Target, an EthD domain-containing protein from Pseudomonadota: MSASLVILATRPPEWSREQFTTWWRSEHADYAKKLPGLAAYRHGEVTFDYDHPEGPAWDGHAVLTFASREVLDAALRSPEWAAAVAHVGKMKGKRIALITDEVDLLARTTR

Starting antibody Fv, heavy and light chains: VH: QVQLQESGPGLVKPSETLSLTCAVSGHTNTSGVSWGWIRQPPGRGLEWIGSIDYKGHTYTNPSLKSRATISVDTSKNQFSLKLNSVTAADTAVYYCARTKEGQRYFAYWGQGTLVTVSS VL: DIQLTQSPSFLSASVGDRVTIICRASQGIKRVLAWYQQKPGKAPKLLIYAAKKLESGVPSRFSGSGSGTEFTLTISSLQPEDFATYYCQQGFLFPLTFGQGTKVEIK

A model of the two together, with the target as the first chain:
């Protein structure tokens, strides 16, 4: 069963959305791509927030997927994870990080 | 501060293409915004024609189907509307408009331009 | 498509009156609703966004309320400059749609 780290984030108050997205998808992504056992890595930019039509509560999300919970747990103990966390630094934006076990409800195991 | 100005021919013949351009000035942040075209037949209500977002994704009113094309020229800070095969029913004041970041409401509007479809 | 129906389509009122305009959506749209004012020969002006939020520069006599399928624009004390047509607009689903408008005329 695959496991994912799901992150929601806001930009620092002094950054534009473009600055944040560029930083997150290039400079920061290079750190995250080095995580051991990383099987998939996706970003989403929030373009509309149905519950905050005055403006989105979050600027984006990331999903980092691993083949198992054990592989995810090992990645979070790695020096690569420590480096990725350090690269974020004391960013003044908000961040939520969630560990999830995933089930693909549309997957077919037979053909 | 954000200013929008429509331009294009005020008279278009039936069956031809209506072509309008919106010039955008005074903006400081385009990330997360959308640009739209809205029209209003004389004495009638408002109809959304379509929008284009900051990433170039377009949305058009199904009532206009394939007749409406919206595009952007980032080098000129302009976005455009083409409406094919016009009839008298397309006579209207045409507005360009812009949202604020992450919104689907038009905070900024051009002054509007009347386009008359007539022989 | 989400249909918006405004009530009433027109009304006559005197300066100082409290005016209430209703917008009903054909399905739930949370708070993704805006109100515009339009005077003859002018572009629409955004008054209220997110159902209840007052746009900058709009007088406080204007207020919005509602969620889901029923929304209200209220003018607490009508002024001479408020005689205009008012439109609601939803942004919940594409295509974006407007109500048919409410014309407010002087009695």
């Amino acid at each position: 069963m695959s496991a994912s780290l799901v992150i929601l984030a806001t930009r620092p108050p002094e950054w534009s959305r473009e600055q944040f997205t560029t930083w997150w998808r290039s400079e920061h992504a290079d750190y995250a791509k080095k995580l051991p056992g990383l099987a998939a890595y996706r970003h989403g930019e929030v373009t509309f927030d149905y519950d905050h039509p005055e403006g989105p509560a979050w600027d984006g999300h990331a999903v980092l997927t691993f083949a198992s919970r054990e592989v995810l747990d090992a990645a979070l103990r790695s020096p690569e994870w420590a480096a990725a966390v350090a690269h974020v630094g004391k960013m003044k934006g908000k961040r939520i990080a969630l560990i999830t076990d995933e089930v693909d409800l549309l997957a077919r195991t037979t053909r | 501060q954000v200013q929008l100005q429509e331009s294009g021919p005020g008279l278009v013949k039936p069956s031809e293409t209506l072509s309008l351009t919106c010039a955008v000035s005074g903006h400081t942040n385009t990330s997360g915004v959308s640009w739209g075209w809205i029209r209003q037949p004389p004495g009638r209500g408002l109809e959304w024609i379509g929008s284009i977002d900051y990433k170039g994704h377009t949305y058009t009113n199904p009532s206009l189907k394939s007749r409406a094309t919206i595009s952007v020229d980032t080098s000129k800070n302009q976005f455009s509307l083409k409406l094919n095969s016009v009839t008298a029913a397309d006579t209207a004041v045409y507005y360009c408009a812009r949202t604020k970041e992450g919104q689907r409401y038009f905070a900024y509007w051009g002054q509007g331009t009347l386009v008359t479809v007539s022989s | 498509d989400i249909q918006l129906t405004q009530s009433p389509s027109f009304l006559s009122a005197s300066v100082g009156d409290r005016v209430t305009i209703i917008c009903r959506a054909s399905q739930g749209i949370k708070r993704v609703l805006a109100w515009y004012q339009q005077k003859p020969g002018k572009a629409p002006k955004l008054l209220i966004y997110a159902a209840k939020k007052l746009e900058s520069g709009v007088p406080s006599r204007f207020s919005g309320s509602g969620s889901g399928t029923e929304f209200t624009l209220t003018i607490s004390s009508l002024q001479p400059e408020d005689f205009a047509t008012y439109y609601c607009q939803q942004g919940f689903l594409f295509p974006l749609t407007f109500g048919q408008g409410t014309k407010v005329e002087i009695k």

The site comprised target Arg17, Glu18, Thr21 and Arg25 in helices, Glu45 in a strand, and a loop running from Val46 to Pro56. Antibody residues are labelled heavy or light and numbered sequentially along each chain; unlabelled residues are the target's. All structures and binding effects were computed rather than measured. Each mutant was compared with the parent, the best design up to that point.

Swapping light arginine 31 to isoleucine and light tyrosine 49 to glutamate was predicted to impair binding. Light Arg31 had hydrogen-bonded to the Asp51 backbone and paired with Glu54, which light Tyr49 also touched. The mutant could not be placed reliably, but replacing a positive charge and adding a negative one probably suited this acidic loop poorly.

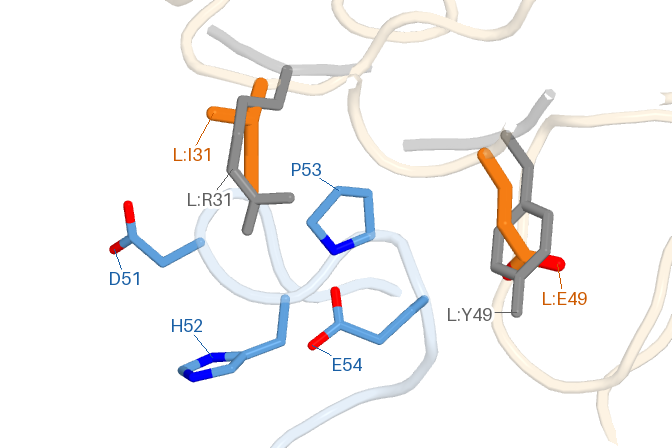
Light Arg31 to isoleucine and light Tyr49 to glutamate near Asp51, Pro53 and Glu54, with old side chains gray, new ones orange and target residues blue. Only one of the repeated predictions is pictured each time, with dashes for its possible hydrogen bonds; the text follows the consensus of the predictions, so the two can differ.

With heavy arginine 104 swapped to proline and light phenylalanine 92 to histidine, predicted affinity fell sharply. The original residues had rested against Phe48 and Tyr50, respectively, and no dependable binding mode emerged without them. Proline may have distorted heavy CDR3, or the more polar histidine may have packed poorly.

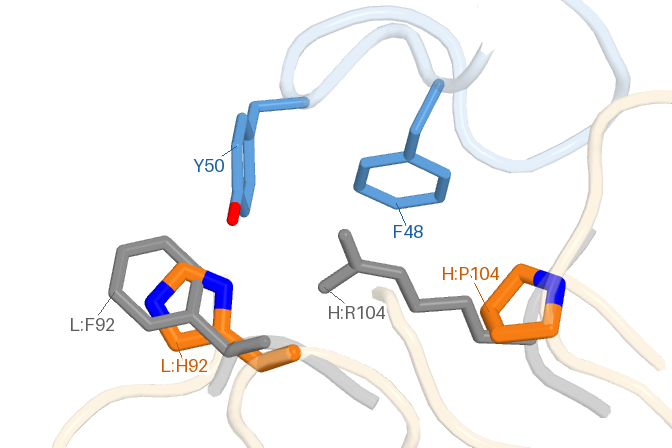
Heavy Arg104 to proline and light Phe92 to histidine, with Phe48 and Tyr50.

Combining heavy serine 31 to tyrosine with heavy glutamate 101 to tryptophan left predicted affinity about level. Heavy Tyr31 added packing on Glu18 and hydrogen bonds to Thr21 and Glu45. Heavy Trp101 lay against Arg17, Gly55 and Pro56 but gave up salt bridges to Arg11 and Arg17. Gains and losses may have cancelled, and neither swap was kept.

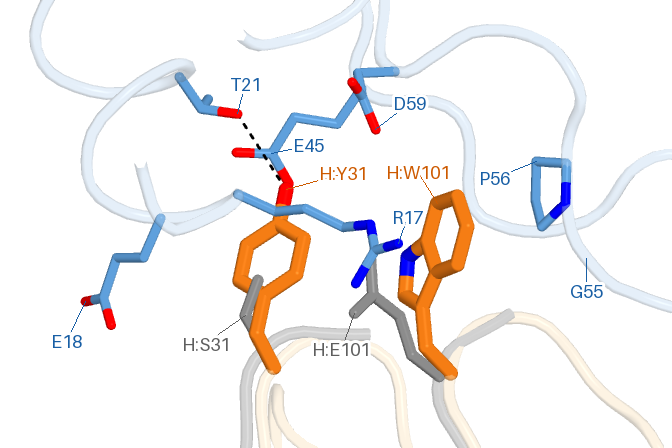
Heavy Ser31 to tyrosine and heavy Glu101 to tryptophan, with Arg17, Glu18, Thr21, Glu45 and Pro56.

The single swap of light lysine 30 to leucine was expected to reduce affinity greatly. The lysine had lain along Tyr50 and formed a salt bridge with Asp51. Although the mutant's position was uncertain, leucine offers packing without charge, suggesting that the salt bridge mattered.

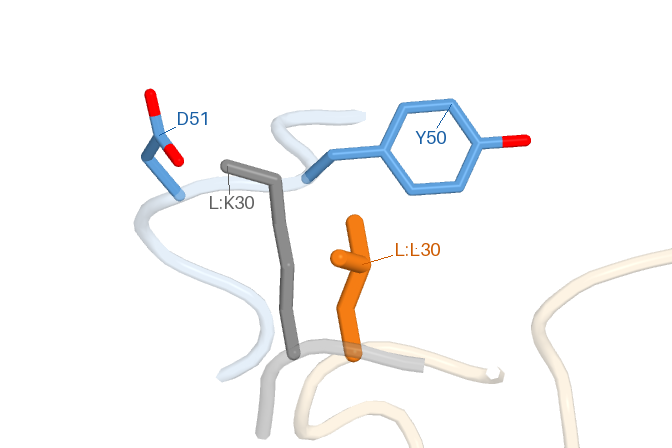
Light Lys30 to leucine beside Tyr50 and Asp51.

Light leucine 93 to valine had little effect on predicted binding and was not retained. The leucine had only grazed Tyr50, and the shorter valine made no lasting contact, consistent with a peripheral position.

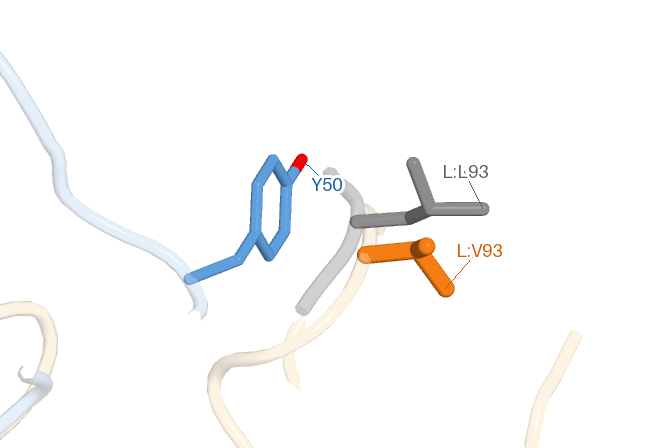
Light Leu93 to valine near Tyr50.

A mutant carrying light alanine 50 to arginine and light glycine 91 to lysine was predicted to impair binding severely. Light Ala50 had sat against Pro53 and Glu54, and light Gly91 had brushed Phe48. No reliable complex was obtained. One or both long side chains probably lacked room, however attractive their charge near an acidic loop.

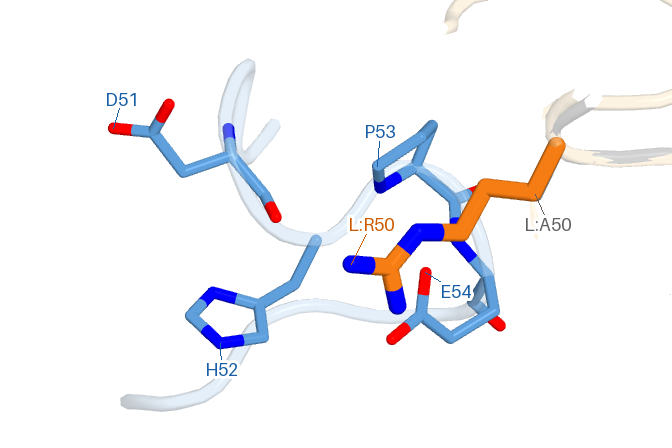
Light Ala50 to arginine, with the mutant laid onto the parent's pose beside Asp51, Pro53 and Glu54.

Heavy tyrosine 105 to phenylalanine was predicted to improve binding, and this mutant became the parent. Both rings packed against Pro53, so the contacts did not explain the gain. Removing a hydroxyl that had no hydrogen-bond partner on the target may have lowered the cost of burying the ring.

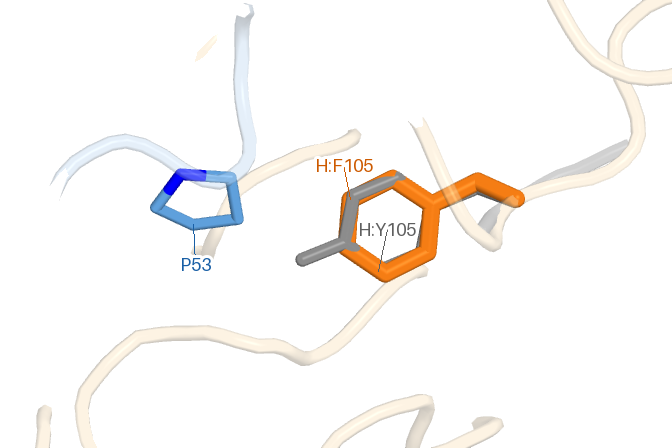
Heavy Tyr105 to phenylalanine beside Pro53.

Predicted affinity held roughly steady when light lysine 53 and light phenylalanine 92 were both swapped to tyrosine. Light Tyr53 touched Glu54 as the lysine had, while light Tyr92 preserved both the packing and the backbone hydrogen bond with Tyr50. The parent was unchanged.

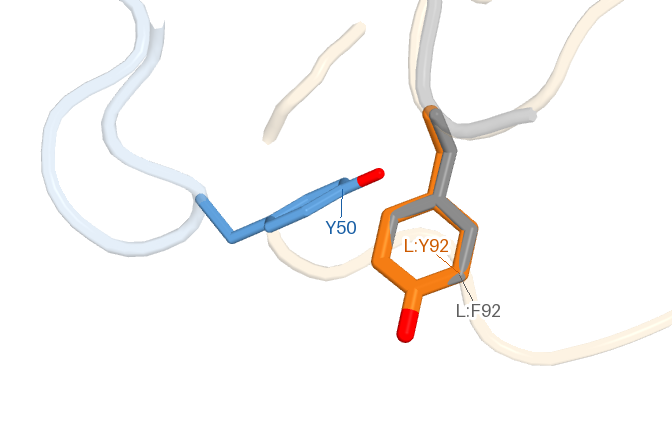
Light Phe92 to tyrosine beside Tyr50.

Heavy glycine 102 to lysine, together with light lysine 53 to tyrosine, was expected to enhance affinity, and both were carried forward. Where the glycine had merely skimmed the target loop, heavy Lys102 formed a salt bridge with Glu45, hydrogen-bonded to the Val46 backbone and packed against Thr47 and Pro56. Nearby, heavy Glu101 lost both its pairing with Arg11 and its unfavorable approach to Asp59. Light Tyr53 again only maintained contact with Glu54, making the new lysine the likelier, though unproven, source of the gain.

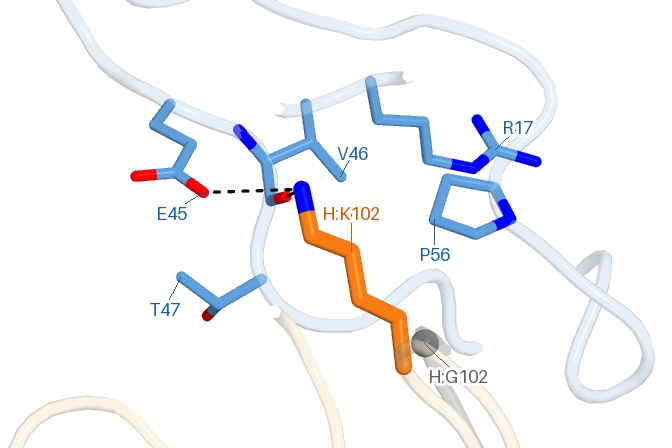
Heavy Gly102 to lysine among Glu45, Val46, Thr47 and Pro56.

Tested alone, light phenylalanine 92 to tyrosine made no appreciable difference to predicted binding and was set aside. The ring still lay against Tyr50, although the backbone hydrogen bond was lost. Either aromatic side chain appeared adequate.

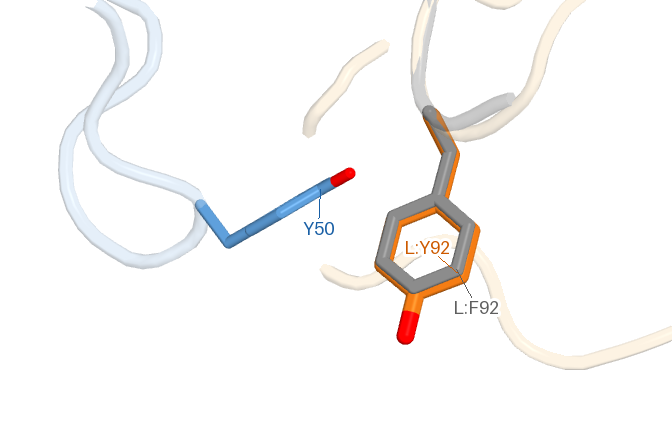
Light Phe92 to tyrosine against Tyr50.

Heavy serine 31 to asparagine left predicted affinity essentially unchanged. In this parent the serine touched Glu18, and asparagine did the same without adding a hydrogen bond. The serine stayed.

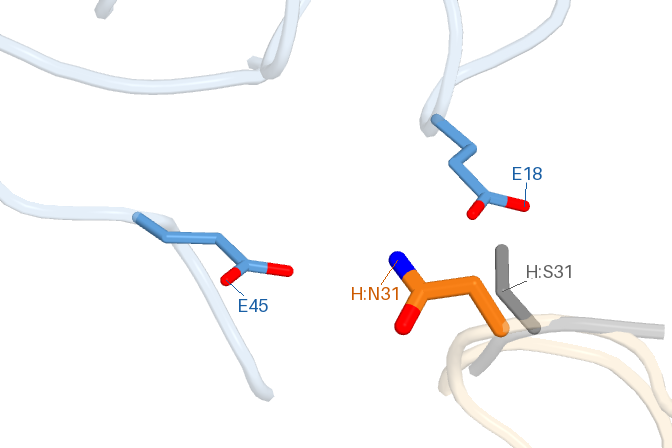
Heavy Ser31 to asparagine near Glu18 and Glu45.

Predicted affinity fell when heavy serine 31 was swapped to leucine. Contact with Glu18 persisted, so no lost interaction accounted for the drop. A side chain with no polar group may have been ill suited to these charged surroundings.

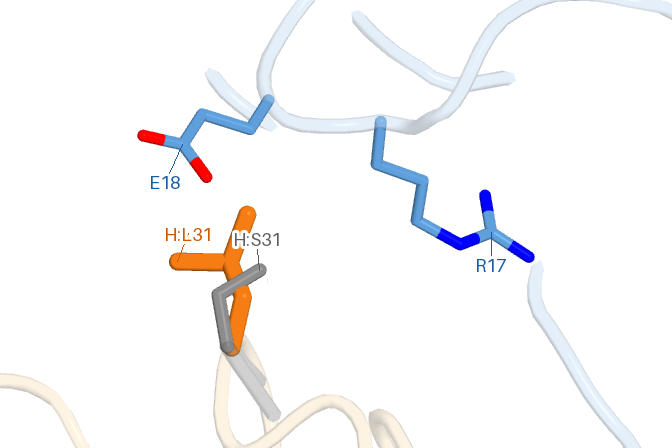
Heavy Ser31 to leucine near Arg17 and Glu18.

The pairing of heavy tyrosine 54 to asparagine with light arginine 31 to threonine was expected to reduce affinity. Heavy Asn54 lost the tyrosine's hydrogen bond to Glu45. Light Thr31 gave up the bonds to Asp51 and Glu54 and scarcely reached Pro53. Both replacements seemed too short, although their effects could not be separated.

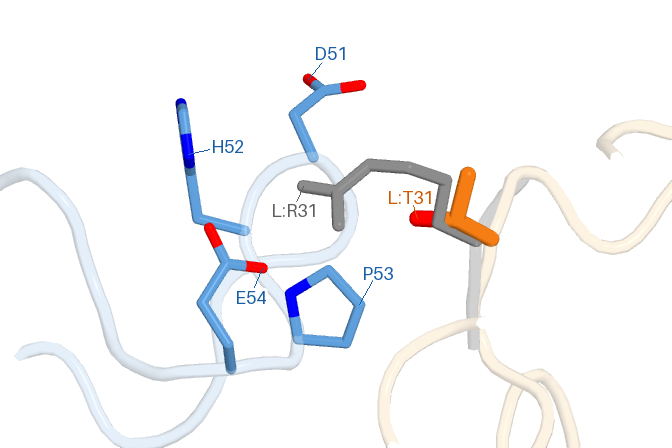
Light Arg31 to threonine near Asp51, Pro53 and Glu54.

Heavy lysine 102 to asparagine was predicted to impair binding. The asparagine hydrogen-bonded to Arg17 and to the backbones of Val46 and Thr47, and heavy Glu101 regained Arg11, but the salt bridge to Glu45 and the packing on Thr47 disappeared. This single swap suggested that lysine's charge and reach were worth more than additional neutral hydrogen bonds.

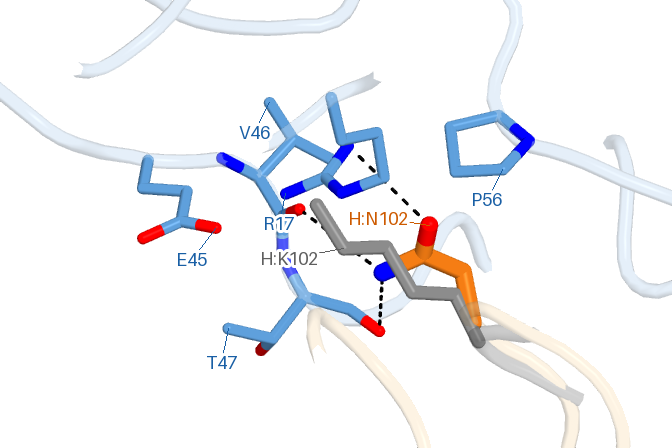
Heavy Lys102 to asparagine among Arg17, Glu45, Val46, Thr47 and Pro56.

With heavy serine 31 swapped to tyrosine and light leucine 96 to phenylalanine, predicted affinity rose, and the mutant became the parent. Heavy Tyr31 extended the serine's contact with Glu18 to Arg17 and Glu45, hydrogen-bonding to the latter, while heavy Tyr54 gained packing on Thr47. Neither residue at light position 96 steadily touched the target. The contacts pointed to heavy Tyr31, but an indirect contribution from light Phe96 remained possible.

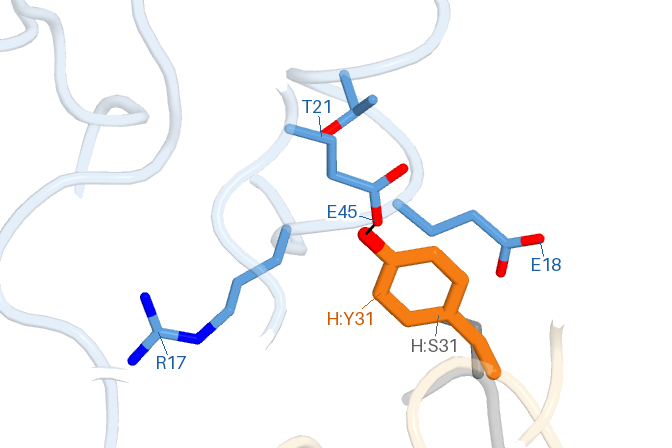
Heavy Ser31 to tyrosine with Arg17, Glu18, Thr21 and Glu45.

Reverting heavy tyrosine 31 to serine while swapping light arginine 31 to lysine was expected to reduce affinity. Heavy Ser31 retained only the Glu18 contact. Light Lys31, although still positive, lost the bonds to Asp51 and Glu54 and made only glancing contact with Pro53. Arginine's longer, forked side chain may have been needed to span the loop, but either swap could have caused the decline.

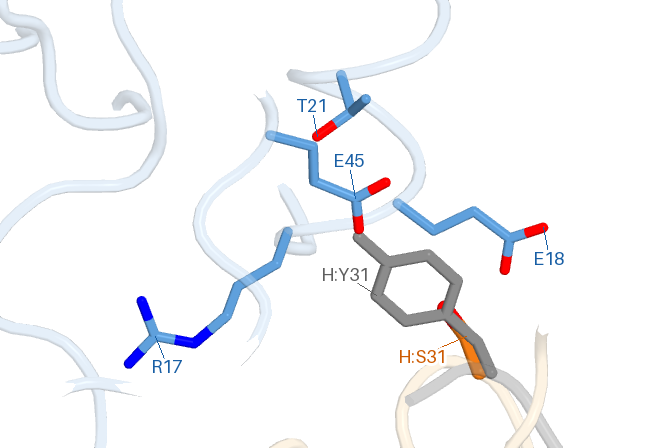
Heavy Tyr31 to serine with Arg17, Glu18, Thr21 and Glu45.

Predicted affinity fell steeply when heavy lysine 102 and heavy arginine 104 were both swapped to tyrosine. Heavy Tyr102 leaned on Arg17 and Pro56 but lost the bonds to Glu45 and Val46, and the salt bridge from heavy Glu101 to Arg17 also broke. Heavy Tyr104 still packed against Phe48. Removing two positive charges from an interface with an acidic surface probably contributed.

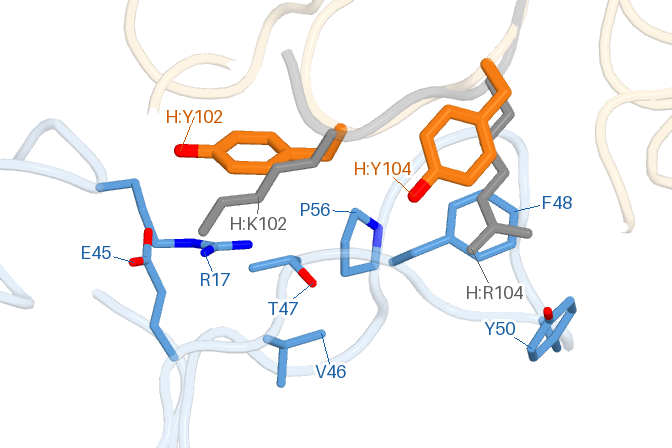
Heavy Lys102 and heavy Arg104 to tyrosine, with Arg17, Glu45, Val46, Phe48 and Pro56.

The best design carried heavy Tyr31, heavy Lys102, heavy Phe105, light Tyr53 and light Phe96. It was predicted to bind far better than the starting antibody, with moderate confidence in the modelled interface.

Final heavy and light chains: VH: QVQLQESGPGLVKPSETLSLTCAVSGHTNTYGVSWGWIRQPPGRGLEWIGSIDYKGHTYTNPSLKSRATISVDTSKNQFSLKLNSVTAADTAVYYCARTKEKQRFFAYWGQGTLVTVSS VL: DIQLTQSPSFLSASVGDRVTIICRASQGIKRVLAWYQQKPGKAPKLLIYAAKYLESGVPSRFSGSGSGTEFTLTISSLQPEDFATYYCQQGFLFPFTFGQGTKVEIK

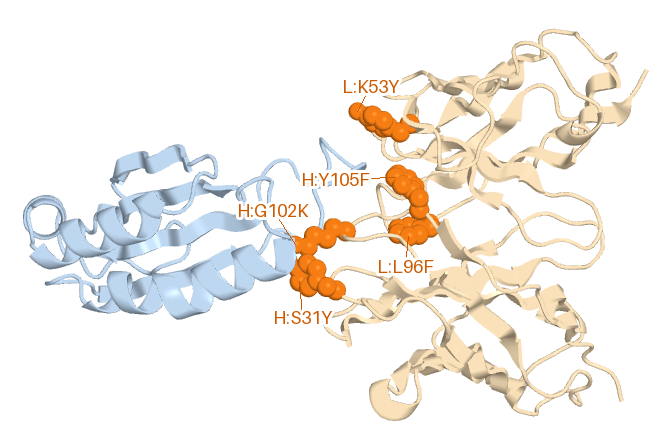
The final complex, with the target pale blue, the antibody pale orange and side chains that differ from the start as orange spheres.

Overall, the predictions favored long, positive side chains that reached the target's acidic groups: heavy Lys102 at Glu45, light Lys30 at Asp51 and, on evidence from paired swaps only, light Arg31 at Glu54. Glu45 also engaged heavy Lys55 and the hydroxyls of heavy Tyr31 and heavy Tyr54, while heavy Glu101 paired with Arg17. The loop's rings were covered by heavy Arg104 at Phe48, phenylalanine or tyrosine at light position 92 against Tyr50, and heavy position 105 at Pro53, where phenylalanine was preferred to tyrosine.

The predictions argued against neutral replacements for light Lys30 or heavy Lys102, and against leucine at heavy position 31. Less certainly, because the swaps came in pairs, they disfavored shortening light Arg31 or heavy Tyr54, replacing heavy Arg104, adding an acid near Glu54, and putting long side chains at light positions 50 and 91.